The site on this HEPN domain-containing protein from Spirosoma poses a mixed chemical problem. A binder has to satisfy the exposed backbone of a loop, cover hydrophobic side chains on the neighboring helices, and accommodate the acids and lysines around them.

Target sequence: MSRTKDDLISYRVERAYGTLQTAKKLAESGDWNGVANRLYYACFYAVLALLAKNDMDTYTHKGVKSMLNQHFIKSGLVDVVWGKIYQKLFDNRNEADYEDFIDFDEEKIGAFVEDAENFIKLITSLAKQ

Starting antibody Fv: VH: QVQLTESGPGLVAPSQSLSITCTVSGFSIADHLFHWVRQPPGKGLEWLVVIYPGDSKLYNSALKSRLSISKDNSKSQVFLKMNSLQTDDTAMYYCARNTPITYWGQGTTLTVSS VL: DIELTQSPATLSVTPGDSVSLSCRASQSVSKFLHWYQQKSHESPRLLIKYARYSESGIPSRFSGSGSGTDFTLSINSVETEDFGMYFCQQNIEIPLTFGGGTKLEIK

Predicted structure:
């Protein structure tokens, strides 16, 4: 039994959900900048699983976003709503990591927890097909 | 602006074959997926088939033996062929784009009657 | 095949009323449930996707909720242009299936 491609997909799916659980725990403790970081990476790992399923390789943040848009959203396989959510998570993570004096709060970030979970469910379902 | 326009024979006799064309304007069809969906008069919607950009296809298994889908990128057209028509194939036939479907054609009516 | 059961079959209301339309799936569809409107002699129009996300250009009086097997489309303060048929649709598995519809009509 080949362990390379299917094992990689499963590993990335597990990382996506594990990272989402970390984001939920950070939300319970009120670390909203940490939540923004972890939500992005959870979705990033989900897209990496989808790319692995499709024999696509890139590891840059912009490359992953570009492949999601070019190969899945453009075709209509993945709805534009998910591209918009991924872009917002991408932008929030950049602000949380690199912008001085940015403090996120529940009002700004809280709704993205559900959006990220829904994104991961969709993307991992396509990666497992 | 995206437009999908179906055209077909209108009236066909039982046991004959159907060919319906979806003509697309406003964009190249090569990079998009397309569905066919039908609606019998006064009834609900029935999904028939999808064709993906790479030409893979998924069919409603109840109808798979009678259906085929193809496209011609140079003509911006998607085609549905259905064999062995029966009166219960009478319906409005729609071509559609995206998942979930966000663009619907206006439909073309097929009546199967002797 | 996943069966989607819509209720009620018909809903008679006065403009300004708020209403809820139900869709129940025969097995879990997770969030992969969408709502369409179809007016007489028109093609379907996507309203709500993935249970709760509004399609572009849809009035804010339309909203959706639910997950798994039970889903609701809500219309806050029905307007005269809202009368017609409403269908739910799932895309978790092939074949894609639609509910039988709810007719929203003037009382």
């Amino acid at each position: 039994m080949s362990r390379t491609k299917d094992d990689l997909i499963s590993y990335r799916v597990e990382r996506a959900y594990g990272t989402l659980q970390t984001a939920k725990k950070l939300a319970e403790s009120g670390d909203w900048n940490g939540v923004a970081n972890r939500l992005y990476y959870a979705c990033f790992y989900a897209v990496l699983a989808l790319l692995a399923k499709n024999d696509m390789d890139t590891y840059t943040h912009k490359g992953v976003k570009s492949m999601l848009n070019q190969h899945f959203i453009k075709s209509g396989l993945v709805d534009v709503v998910w591209g918009k959510i991924y872009q917002k998570l991408f932008d929030n993570r950049n602000e949380a990591d690199y912008e001085d004096f940015i403090d996120f709060d529940e009002e700004k970030i809280g709704a993205f927890v559900e959006d990220a979970e829904n994104f991961i469910k969709l993307i991992t379902s396509l990666a497992k097909q | 602006q995206v437009q999908l326009t179906e055209s077909g024979p209108g009236l066909v006799a039982p046991s004959q074959s159907l060919s319906i064309t979806c003509t697309v304007s406003g964009f190249s069809i090569a990079d998009h997926l397309f569905h066919w969906v039908r609606q019998p008069p006064g009834k609900g919607l029935e999904w028939l088939v999808v064709i993906y950009p790479g030409d893979s296809k998924l069919y409603n298994s109840a109808l798979k033996s009678r259906l085929s889908i193809s496209k011609d990128n140079s003509k911006s057209q998607v085609f549905l062929k259905m064999n062995s028509l029966q009166t219960d194939d009478t319906a409005m036939y729609y071509c559609a784009r995206n998942t979930p479907i966000t663009y619907w054609g206006q439909g073309t009516t097929l009546t199967v009657s002797s | 095949d996943i069966e989607l059961t819509q209720s009620p079959a018909t809903l008679s209301v006065t403009p300004g009323d708020s209403v809820s339309l139900s869709c129940r799936a025969s097995q879990s569809v997770s969030k992969f449930l969408h709502w369409y409107q179809q007016k007489s002699h028109e093609s379907p129009r996507l309203l709500i996707k993935y249970a709760r996300y509004s399609e572009s250009g849809i009035p804010s009086r339309f909203s959706g909720s639910g997950s798994g097997t039970d889903f609701t489309l809500s219309i806050n303060s029905v307007e005269t242009e809202d009368f017609g048929m409403y269908f739910c649709q799932q895309n978790i598995e092939i074949p894609l299936t639609f509910g039988g519809g709810t007719k929203l009509e003037i009382k």

All structures and outcomes here come from model predictions, and none from experiment. Numbering is sequential along each chain, with H: and L: marking the binder's heavy and light chains; residues without a prefix belong to the target. Each trial modifies the reference, meaning the best design so far, which is initially the starting Fv.

Trial 1, H:T99->V/L:Y53->R, is predicted to weaken binding sharply. In the reference, H:T99 makes a backbone-to-backbone hydrogen bond with G76, while L:Y53 lies against V81, W82, I85 and D115 and hydrogen bonds to D115 and N118. The variant has no reliable pose. Arginine may be a poor replacement for a ring on that hydrophobic patch, though either substitution could be responsible.

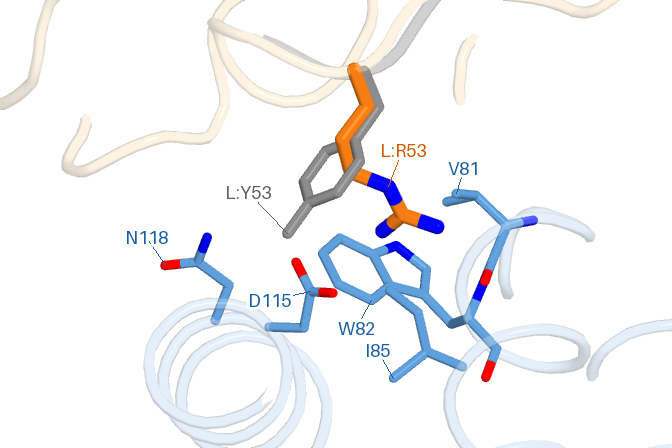
L:Y53->R overlaid on the reference pose, with the old side chain gray, the new one orange, and target V81, W82, I85, D115 and N118 blue. The close-ups each come from a single predicted structure, whose polar contacts are dashed; the text counts only contacts that most of the models share.

Trial 2 makes H:P100->R/L:Y53->L, and predicted binding is far weaker. The model cannot place this variant with confidence. Leucine lacks the tyrosine's hydrogen-bonding group, and replacing the proline that rests against D79 may also loosen CDR-H3.

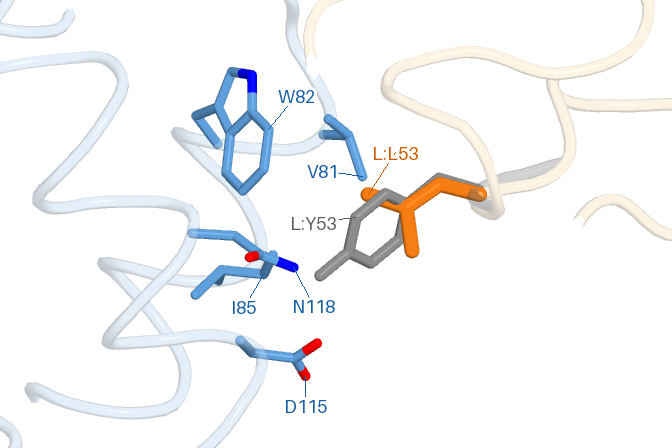
L:Y53->L overlaid on the reference pose, near target V81, W82 and I85.

In trial 3, L:F32->Y/L:Y53->F is predicted to weaken binding greatly. One hydroxyl is added to the ring contacting L122 and S125, and another is removed beside D115 and N118. Lost hydrogen bonds are a plausible cause, but there is no dependable pose to check.

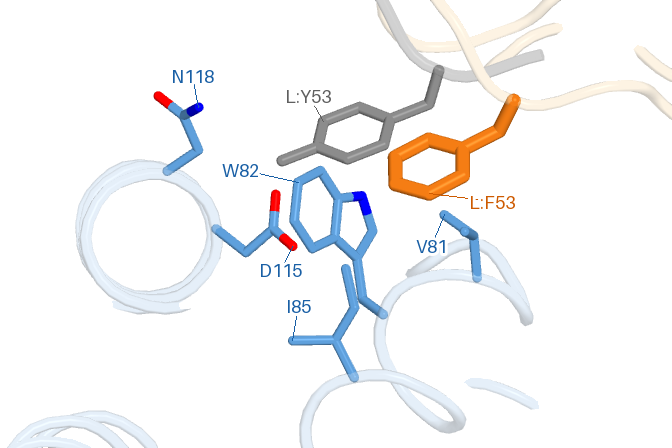
L:Y53->F with target V81, W82, I85, D115 and N118.

Trial 4, L:F32->K/L:K49->R, brings a large predicted weakening, with no settled pose. Lysine puts a charge where phenylalanine covered L122. Arginine keeps the charge of framework residue L:K49, which touches V81 and forms a salt bridge with D79, but its broader tip may fit differently.

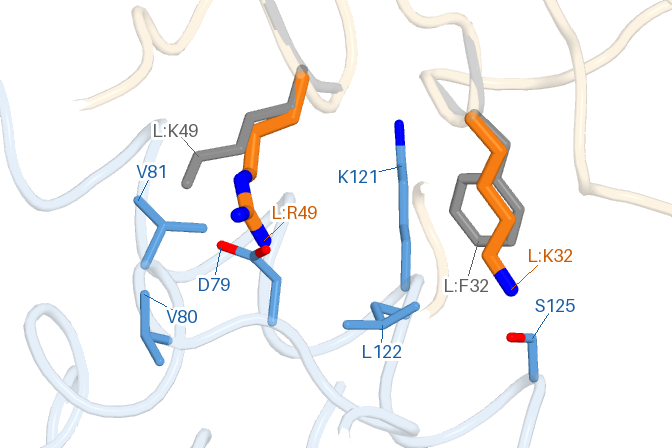
L:F32->K/L:K49->R overlaid on the reference pose, near target D79, V81, L122 and S125.

With H:D31->N/H:N98->Q in trial 5, binding is predicted to weaken severely. The first substitution removes the charge paired with K74, and the second lengthens a side chain lying against G76. The complex is too uncertain to show which matters.

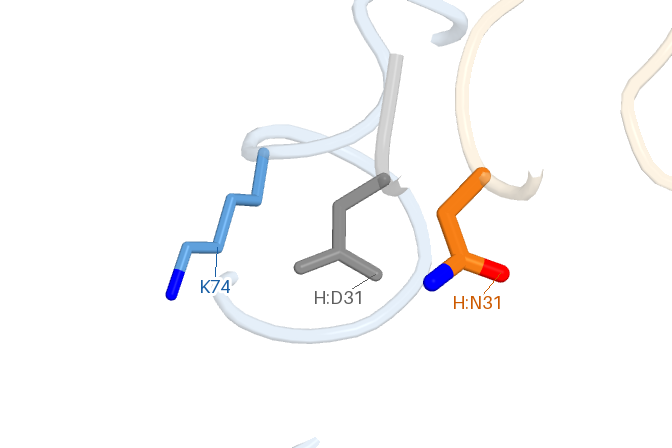
H:D31->N beside target K74.

Trial 6 is H:S56->I alone, which is predicted to weaken binding substantially. This CDR-H2 serine has no consistent target contact and the variant cannot be placed reliably, so the contacts do not explain the result.

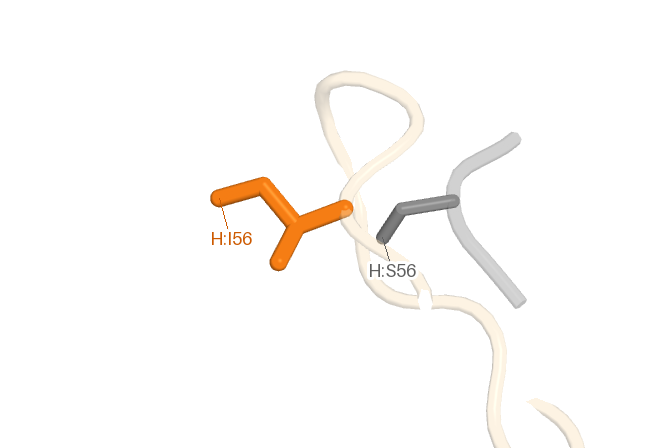
H:S56->I, with no target residue close enough to draw.

H:L33->T, in trial 7, leaves predicted binding much weaker. The leucine sits against G76 and L77 while its backbone hydrogen bonds to that of S75. No convincing pose emerges, but a smaller, more polar side chain presumably covers this loop less well.

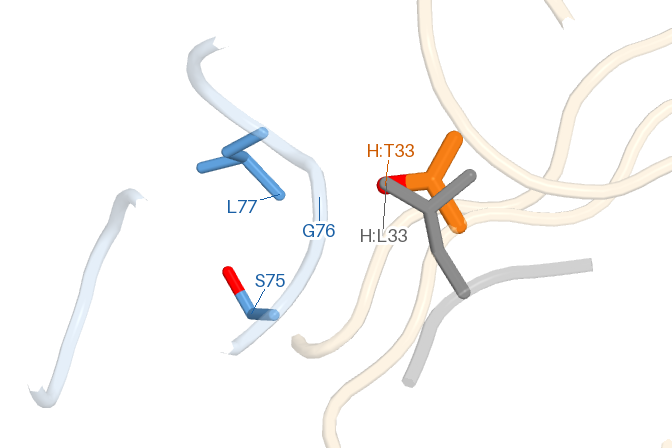
H:L33->T beside target S75, G76 and L77.

Trial 8 tests H:D31->K, and the prediction is a steep weakening of binding. A salt bridge partner for K74 becomes a like charge, so repulsion is a reasonable inference, although the variant's geometry is unresolved.

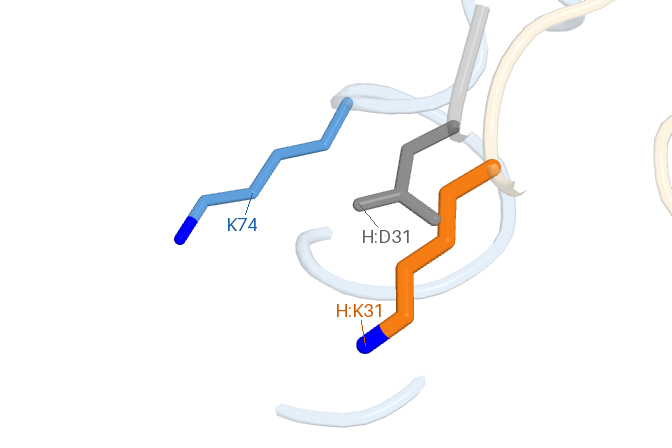
H:D31->K beside target K74.

Trial 9 combines H:L33->D/L:K49->I and is predicted to weaken binding drastically. Aspartate brings charge to the hydrophobic contact with L77, while isoleucine cannot form the salt bridge with D79. Either could account for the lack of a credible pose.

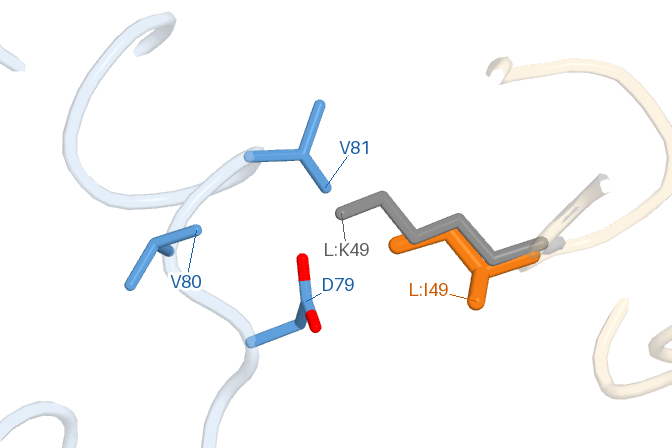
L:K49->I overlaid on the reference pose, near target D79, V80 and V81.

For trial 10, H:L33->S, the model predicts far weaker binding and finds no clear placement. Serine could in principle keep the backbone bond to S75, but offers L77 little nonpolar surface. Together with threonine and aspartate, it suggests that polarity is costly here.

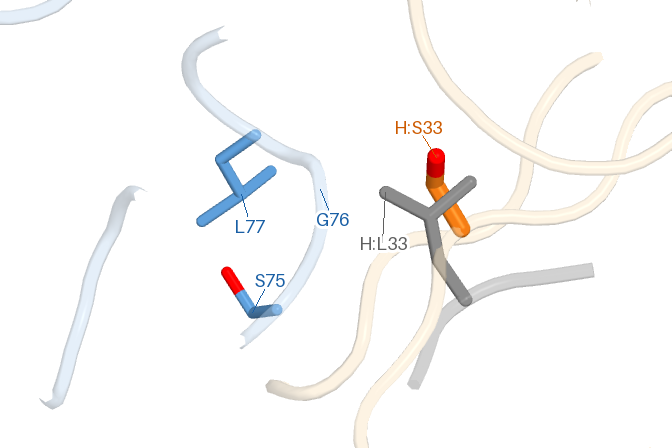
H:L33->S beside target S75, G76 and L77.

Trial 11, H:L33->V/H:G54->N, is predicted to strengthen binding and becomes the reference. H:V33 keeps the S75 backbone bond and the L77 contact, though not the one with G76. H:N54 grazes target N54, where glycine had no steady contact. Elsewhere, the H:D31 salt bridge to K74 disappears, as do the contacts of L:F32 with S125 and L:K49 with V81. Valine is shaped much like threonine, which supports a preference for nonpolar character, but the gain cannot be assigned to either substitution alone.

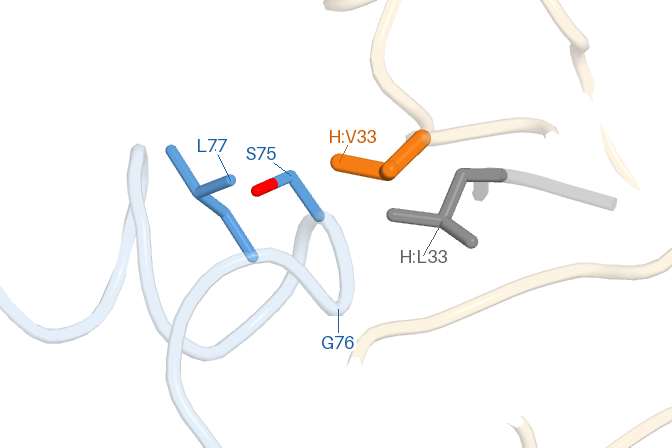
H:L33->V beside target S75, G76 and L77.

In trial 12, H:N98->D is predicted to weaken binding markedly. Aspartate still rests against G76, and L:E55 even loses its unfavorable proximity to D79, so the contacts offer no explanation. One possibility is the cost of stripping water from a carboxylate that gains no positive partner.

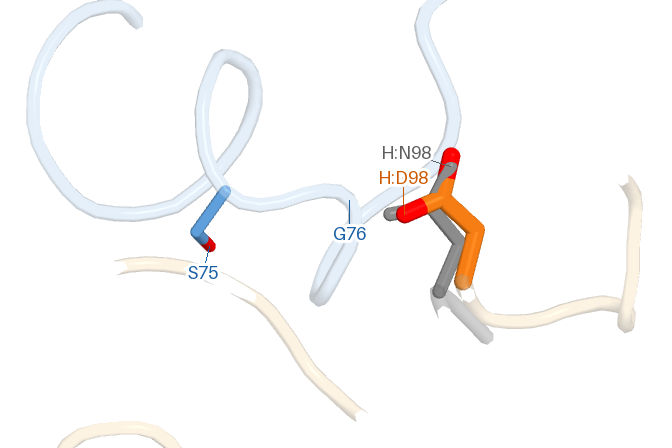
H:N98->D beside target S75 and G76.

Trial 13 pairs H:Y52->W/L:K49->R, and modelled binding weakens greatly, leaving no trustworthy pose. Tryptophan may be too bulky where tyrosine meets L77, or arginine may disturb the pairing with D79. Both variants carrying this arginine fare badly, but neither isolates it.

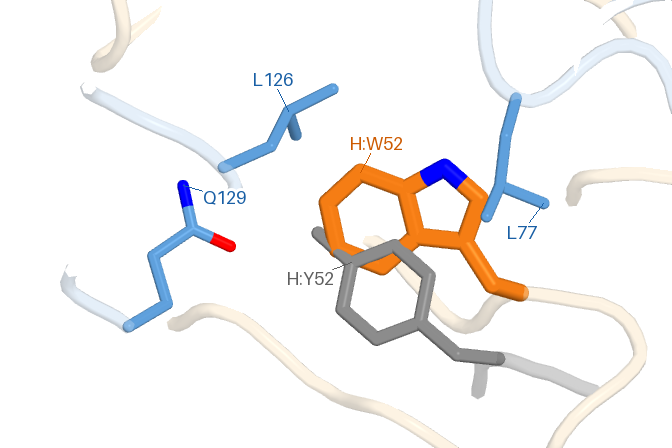
H:Y52->W with target L77, L126 and Q129.

With H:Y52->E in trial 14, binding is predicted to strengthen, and the substitution is carried forward. Glutamate keeps the contact with L77, presumably through its methylenes, and H:V33 now reaches G76. A slimmer side chain may let the heavy chain settle more closely onto the loop.

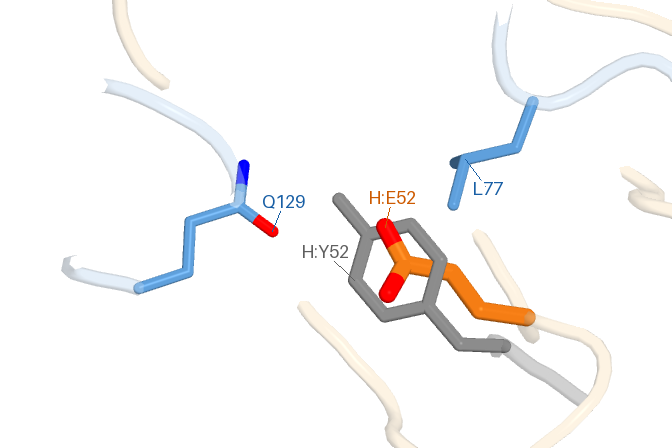
H:Y52->E with target L77 and Q129.

Trial 15, H:S56->I/H:T99->S, is predicted to strengthen binding, so both substitutions join the reference. H:I56 just brushes Q129, where serine had no stable contact, and H:S99 preserves the backbone bond to G76. The same isoleucine was strongly disfavored in trial 6. Either the altered neighbors in the heavy chain now accommodate it, or the smaller residue at H:99 outweighs its cost.

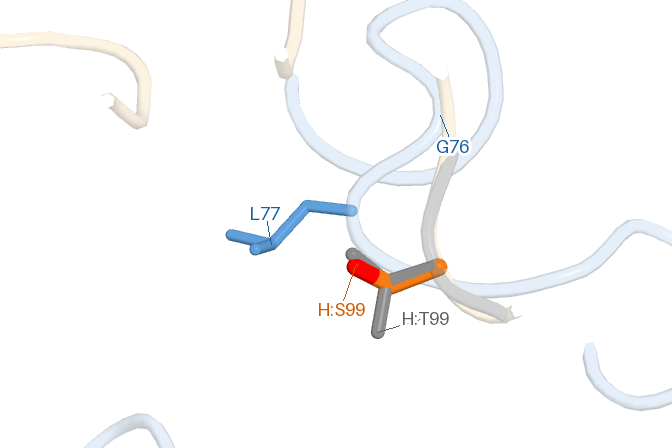
H:T99->S beside target G76 and L77.

Trial 16 makes L:K31->G, which strengthens predicted binding and is kept. The lysine's salt bridge with E114 is lost, and its contact with N118 dwindles to a faint touch. In exchange, L:F32 reaches N118 and framework residue L:S67 hydrogen bonds to E114, while H:N54 loses a hydrogen bond it had acquired with target N54. Removing the long side chain may let the light chain approach this helix more closely.

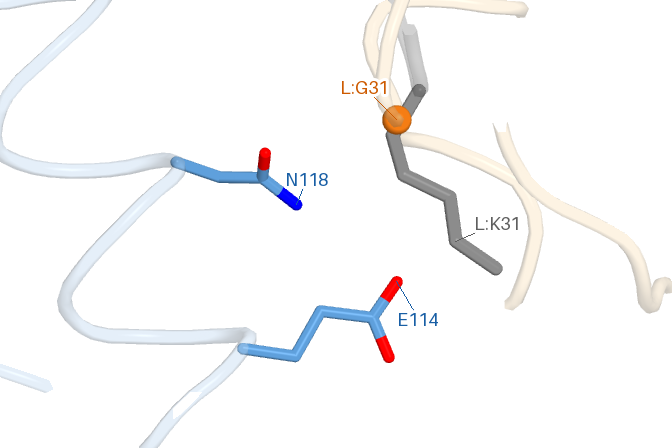
L:K31->G with target E114 and N118.

The best design overall is the one from trial 16, carrying H:L33->V/H:Y52->E/H:G54->N/H:S56->I/H:T99->S/L:K31->G. It is predicted to bind far more strongly than the start, and its interface is modelled with confidence.

Final sequence: VH: QVQLTESGPGLVAPSQSLSITCTVSGFSIADHVFHWVRQPPGKGLEWLVVIEPNDIKLYNSALKSRLSISKDNSKSQVFLKMNSLQTDDTAMYYCARNSPITYWGQGTTLTVSS VL: DIELTQSPATLSVTPGDSVSLSCRASQSVSGFLHWYQQKSHESPRLLIKYARYSESGIPSRFSGSGSGTDFTLSINSVETEDFGMYFCQQNIEIPLTFGGGTKLEIK

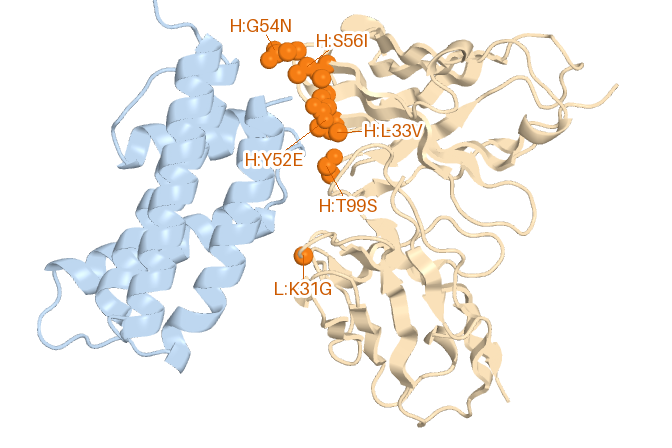
The whole final complex, with the target pale blue, the binder pale orange, and side chains that differ from the start as orange spheres.

On the target loop, the predictions favor hydrogen bonds to backbone: H:H32 to K74, H:V33 to S75 and H:S99 to G76. Around these they prefer a nonpolar side chain at H:33, a neutral asparagine at H:98, and glutamate over tyrosine at H:52, where it contacts L77 and, in the final model, hydrogen bonds to Q129. Target D79 is met by H:P100 and a salt bridge from L:K49, although the like charge of L:E55 remains nearby.

On the helices, the favored design keeps its aromatic cover: L:Y50 on V81 and W82, L:Y53 on V81 and I85, and L:F32 on N118, K121 and L122. Polar partners line the edge, with L:R52 and L:Y53 engaging D115, L:S67 engaging E114, and L:S30 engaging K121. Glycine is preferred to lysine at L:31, even at the price of a salt bridge.

The predictions argue most directly against small polar residues at H:33, a negative charge at H:98 and a positive one at H:31. They also favor leaving L:F32, L:K49 and L:Y53 alone, though that evidence comes entirely from paired substitutions.